# Shaping a nanobody against a BrnT family toxin

The starting design is a 121-residue nanobody (VHH) that sits across helical and strand surfaces of a bacterial BrnT family toxin. All structures and binding effects here are computed, and none has been tested in the lab.

Target: MSFEQAAEAFFDPFLKIIDASQRDETRDAMIGRDDIGRLLFVVHLLFEDDGIRLISARRATREERRFYENE

Starting nanobody: QVQLQESGGGVVGPGGSLRLACAFSGRTDGILHLAWFRQTPGEERDFVAAISMRRGRPSYGDFVEGRFTITRDNAKNTVNLQMNFLKPEDTADYYCAALVPLSPNELYFYWGQGTQVTVSS

Folding the sequences together gives this model.
């Protein structure tokens, strides 16, 4: 899927943000629905004051969906 | 580059209404979302509302509680925020923002200058 499609999920009102940082790199993961209803897992980081770099985007796993649905 | 100009802020009493407008111009064909954020002094910006330019899907921050409505007018190149049942805690600077791709994997927010909304008795 394209990162433009993945960016739609950032405005899901039920979006969950998870810290996905490793040792020396700050990253977040977002679990949210895109504009056609797919539940996505999107690893990203913030850069400068107002930039977002997308690192990977995929469909959420069953376990991630359970997390999204249960809060 | 995209240019954003907010208008419609002002002073109202509790329970009142305001309609904010964000005019967008310039390089607008790449905008993914237009959004409203708000900020009070000493705090971070809070997400208020967004509308997808691709499908027109609105989204709202939790504190909105059904009181605000975001809409777009493609003929006028504006996005509007109808704010009803305003509370004193809605007092803030309201910023229009555009989320725009810089590259295949990088997105950037471009911000307007802000318009002040004050809700006081």

Numbering is sequential along each chain, and residues belong to the nanobody unless marked as the target's.

In CDR3, N105, L107 and F109 form backbone hydrogen bonds with target L54, I52 and D50, while E106 makes a salt bridge with target R53. H33, F47, A50, L99 and F109 surround the target's helical F11. In CDR2, R55 pairs with target D35.

## L99I

What happens when this CDR3 leucine becomes isoleucine? Predicted affinity is lower. L99 rests against target F11, but the variant cannot be placed reliably, so its contacts are unknown. Branching nearer the backbone may fit poorly here.

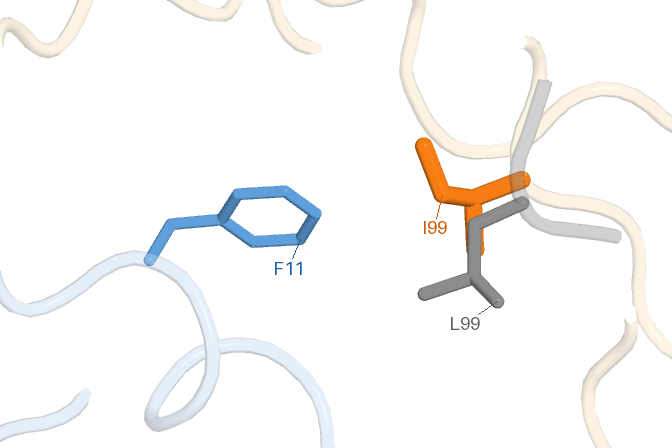
L99I beside target F11, with the old side chain gray, the new one orange and the target blue. Only one of the repeated predictions is pictured each time, with dashes for its possible hydrogen bonds; the text follows the consensus of the predictions, so the two can differ.

## R55I+P101R

What comes of removing an arginine from CDR2 and adding one to CDR3? Predicted affinity is about the same. I55 still touches target D35 but cannot form the salt bridge, while R101 gains one with target E4. The loss and gain may cancel.

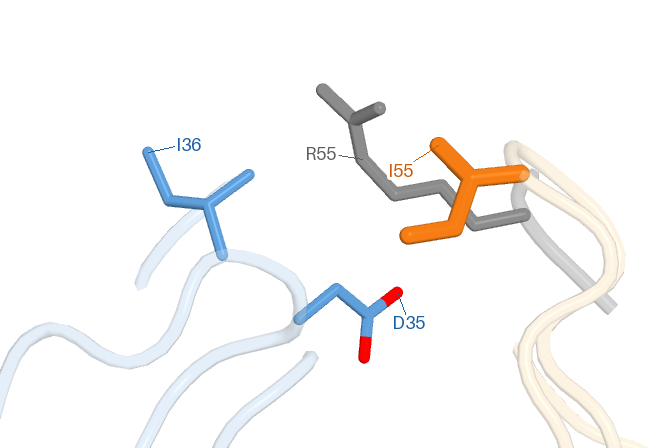
R55I near target D35 and I36.

## P101R

How does P101R fare alone? It leaves predicted affinity essentially unchanged. Proline only grazes target E4, whereas arginine forms a salt bridge with it. Charge pairs compete with water, which may limit the benefit.

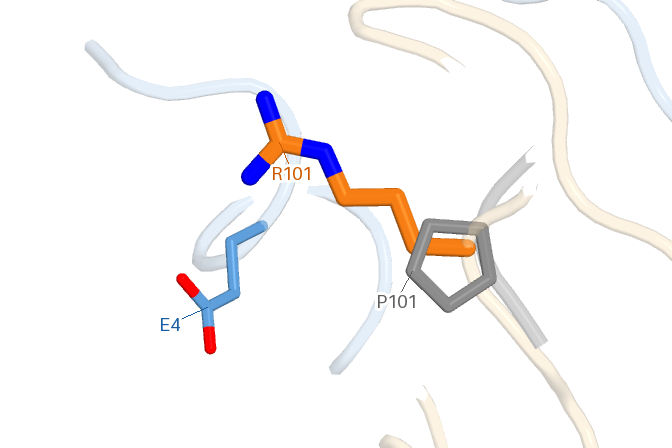
P101R beside target E4.

## S52R+Y108R

What do arginines at CDR2 position 52 and CDR3 position 108 do? Predicted affinity holds level. R52 forms a salt bridge with target E8, which serine scarcely reaches, and touches target D35. R108 pairs with target E48 but gives up tyrosine's contact with target G51. Their separate effects cannot be told apart.

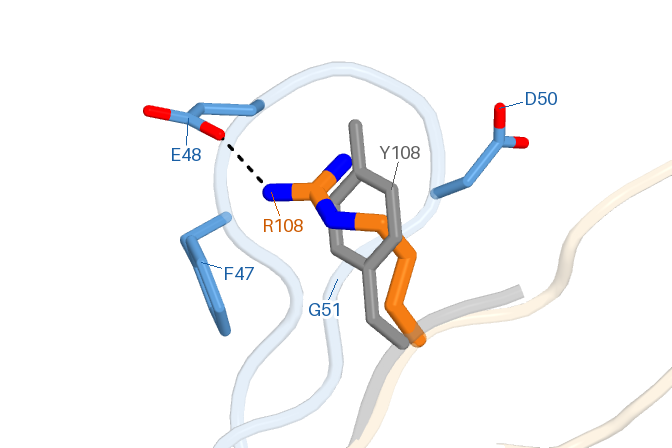
Y108R among target F47, E48, D50 and G51.

## L34V

Does shortening this CDR1 side chain matter? There is no real change in predicted affinity. Neither leucine nor valine keeps in contact with the target, which probably explains the tolerance.

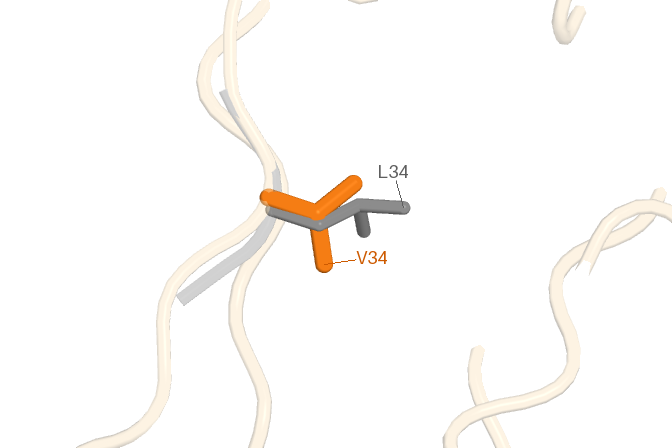
L34V, with no target residue close enough to show.

## Y108L

What if leucine replaces the CDR3 tyrosine? The variant has similar predicted affinity. L108 keeps the contact with target D50 but loses target G51. New hydrogen bonds from H33 and R57 to target E8 may compensate.

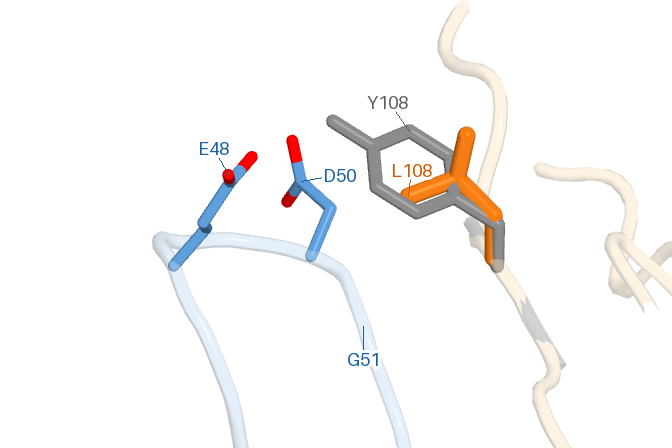
Y108L near target E48, D50 and G51.

## S52R+P101R

How do S52R and P101R behave together? Predicted affinity is higher, and this variant replaces the starting nanobody as the working design. Reaching much farther than serine, R52 forms a salt bridge with target E8, hydrogen-bonds to its backbone, and lies against target F11 and D35. R101 pairs with target E4.

Both positive side chains thus meet acidic helix residues. Since P101R alone changes little, R52 probably drives the gain, though it may need R101 alongside it.

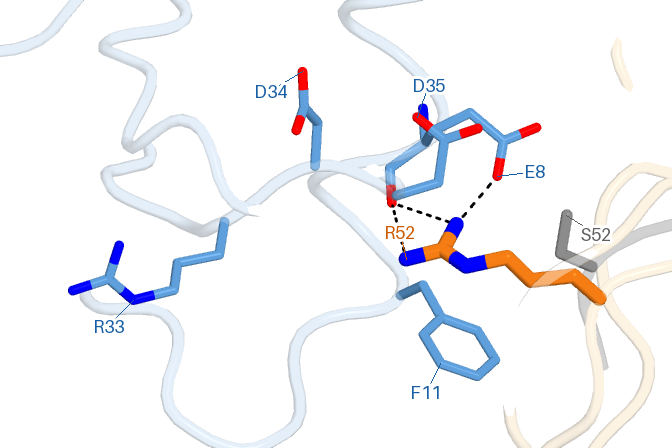
S52R among target E8, F11, R33, D34 and D35.

## H33I+A50W

What follows from isoleucine in CDR1 and tryptophan in CDR2? The pair lowers predicted affinity. Both positions still touch target F11, but R52 loses its contact with that ring and L107 leaves target F10. Crowding may outweigh the contacts gained elsewhere, though neither mutation can be blamed alone.

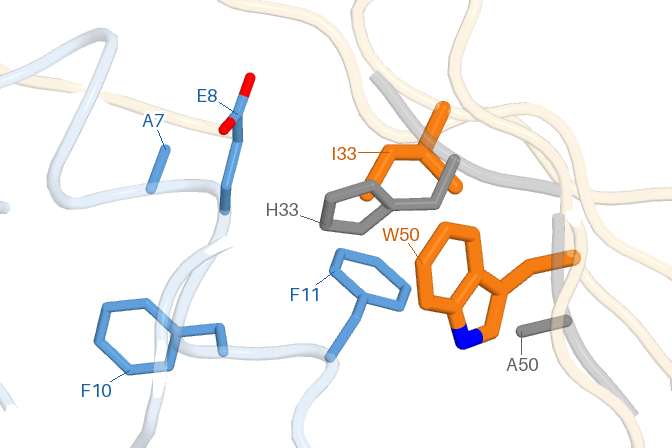
H33I+A50W near target A7, E8, F10 and F11.

## N105F+Y108K

How does CDR3 take phenylalanine at 105 and lysine at 108? Predicted affinity is far lower. In the working design, N105 touches target F3 and bonds to the backbone of target L54. Y108 lies against target F47, D50 and G51 and hydrogen-bonds to target E48. The variant has no dependable modeled position, so which interactions fail is unclear.

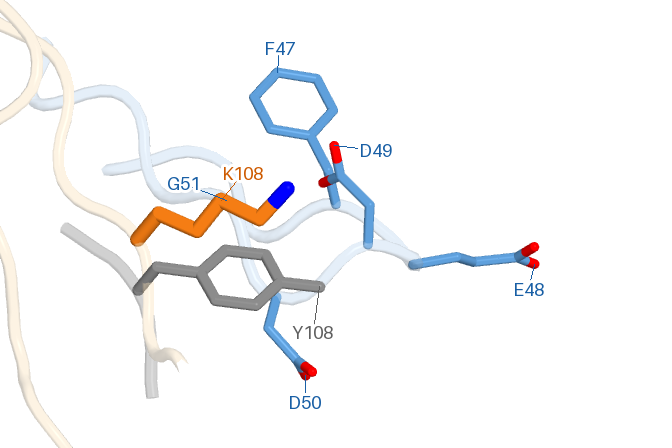
Y108K near target F47, E48, D49, D50 and G51.

## L32V+Y108I

What about valine in CDR1 with isoleucine in CDR3? These mutations give much lower predicted affinity. Valine may fall short of target A7, which L32 touches, and isoleucine lacks tyrosine's ring and hydroxyl. Both explanations are tentative, because the variant's placement is uncertain.

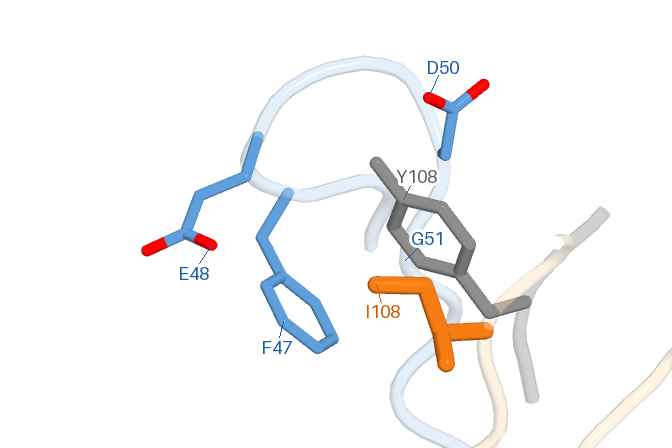
Y108I near target F47, E48, D50 and G51.

## H33G

What happens when CDR1 position 33 loses its side chain? Predicted affinity is higher, and H33G joins the working design. Histidine presses against target F11, while glycine hardly meets it. However, L99 now contacts that ring, R52 hydrogen-bonds to the backbone of target R33, and R55 touches target D35. The freed space plausibly lets these neighbors settle closer.

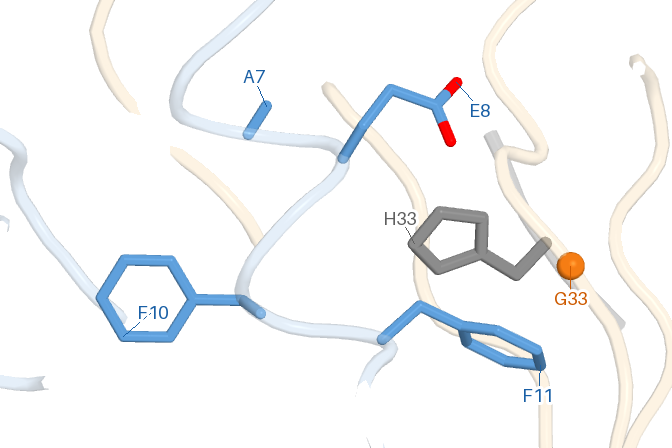
H33G near target A7, E8, F10 and F11.

## R52A

What does trimming R52 to alanine do? It lowers predicted affinity. The salt bridge with target E8, the hydrogen bonds to the backbone of target E8 and R33, and the contact with target F11 all disappear. Alanine only brushes target D35. This single mutation supports a real contribution from arginine.

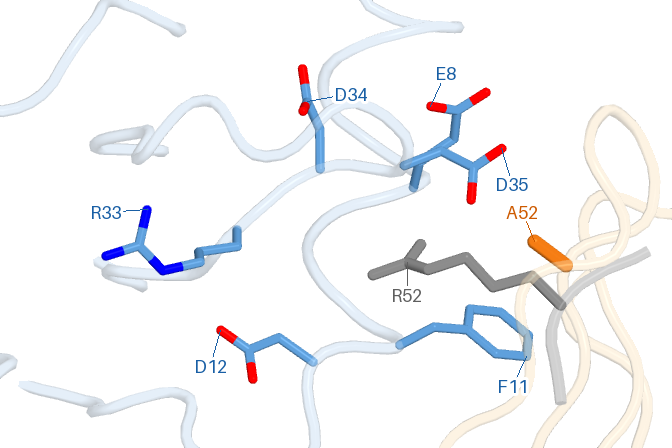
R52A near target E8, F11, R33 and D35.

## R52H

How does histidine compare at the same position? Predicted affinity is lower than with arginine. H52 touches target F11 but makes none of arginine's polar interactions. Being shorter and usually uncharged, it seems to supply bulk without the necessary reach or charge.

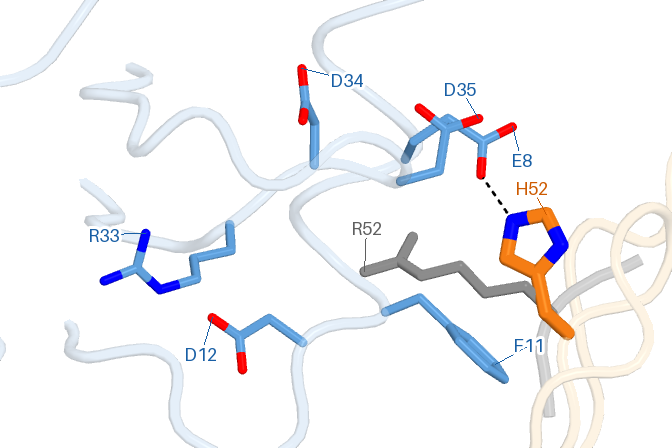
R52H near target E8, F11, R33 and D35.

## R52G+Y108V

What if positions 52 and 108 both shrink? The result is far lower predicted affinity. G52 has no lasting target contact, and V108 only skims target D50 and G51, losing the hydrogen bond to target E48. New bonds from R57 to the backbone of target D34 and D35 apparently cannot make up the difference.

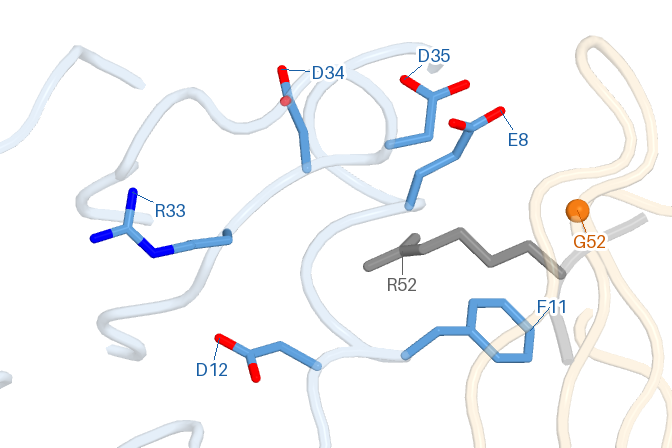
R52G near target E8, F11, R33 and D35.

## S59R

What does arginine do at CDR2 position 59? It gives higher predicted affinity and is carried forward. Serine touches target P13, while arginine extends along both P13 and F14 of that target loop. The nanobody's framework F47 also gains contact with target F14. No salt bridge appears, so the benefit probably comes from covering nonpolar surface.

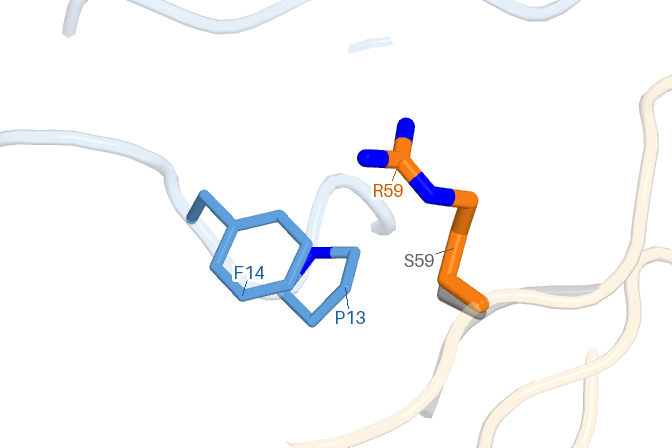
S59R beside target P13 and F14.

## L107F

What happens when an aromatic ring replaces this CDR3 leucine? Predicted affinity is far lower. Leucine nestles among target A7, F10 and I52. Phenylalanine keeps the backbone bond to target I52, but lies against target F3, E4, A7 and L54. Elsewhere, R52 loses target F11 and F47 loses target F14. The ring seems too large for leucine's site and may shift the whole interface.

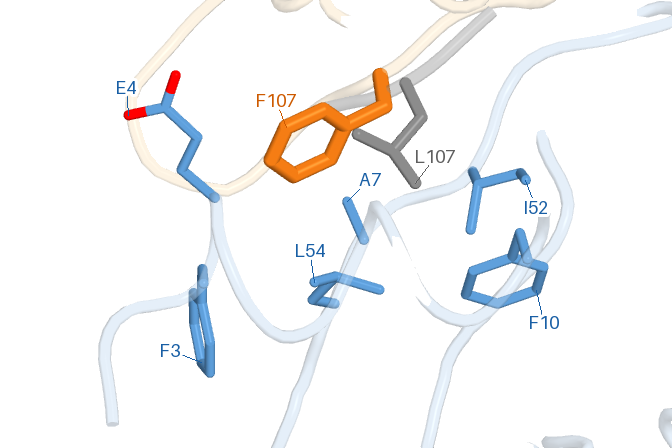
L107F among target F3, E4, A7, F10, I52 and L54.

## R57S+L107F

How does L107F fare alongside R57S in CDR2? Predicted affinity is again far lower than the working design's. Neither arginine nor serine at 57 holds a target contact here, and the interface rearranges just as with L107F alone. That points to phenylalanine as the cause.

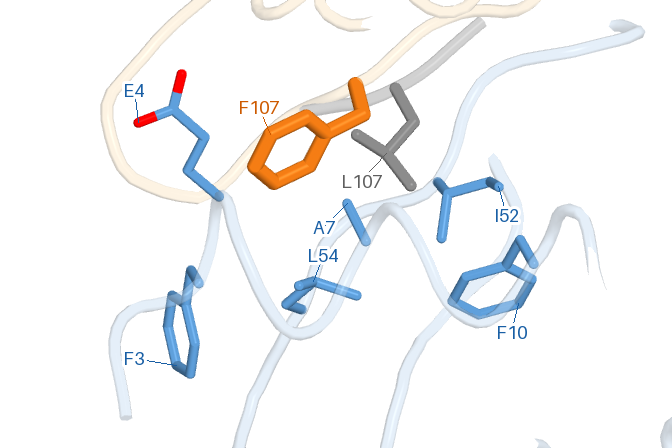
L107F in the R57S+L107F variant, among target F3, E4, A7, F10, I52 and L54.

## H33G+S52R+S59R+P101R

The best design overall carries these four mutations. Its predicted affinity is far higher than the starting nanobody's, and its interface is modeled with confidence.

Final nanobody: QVQLQESGGGVVGPGGSLRLACAFSGRTDGILGLAWFRQTPGEERDFVAAIRMRRGRPRYGDFVEGRFTITRDNAKNTVNLQMNFLKPEDTADYYCAALVRLSPNELYFYWGQGTQVTVSS

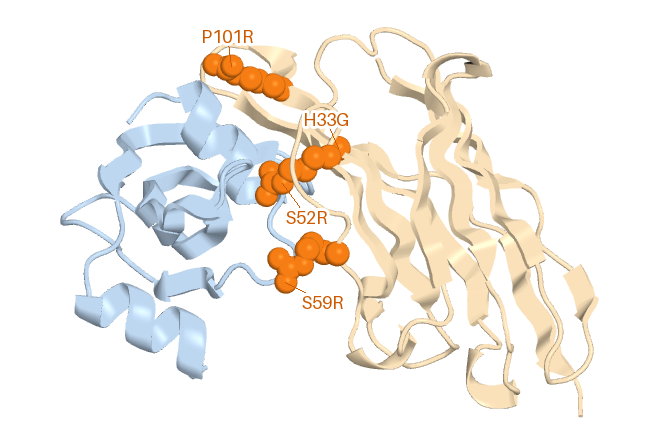
The final complex, with the target pale blue, the nanobody pale orange and the mutated side chains as orange spheres.

What, then, does this target want from a binder? The predictions favor a CDR3 whose backbone at 105, 107 and 109 pairs with target L54, I52 and D50, with leucine at 107 fitting between helix and strand. Tyrosine at 108 offers both a broad surface and a hydrogen bond, although leucine is tolerated in the starting design.

Around target F11, they favor leucine at 99, glycine at 33 and a long, positive arginine at 52 that reaches target E8 and nearby backbone. Arginine at 59 covers target P13 and F14, while arginine at 101 meets target E4 but shows no benefit alone.

They disfavor phenylalanine at 107, isoleucine at 99, shorter residues at 52, and the pairs H33I+A50W, N105F+Y108K and L32V+Y108I. On this acidic surface, a new salt bridge does not ensure higher predicted affinity, and positive side chains appear to help most when they also fit closely against the target.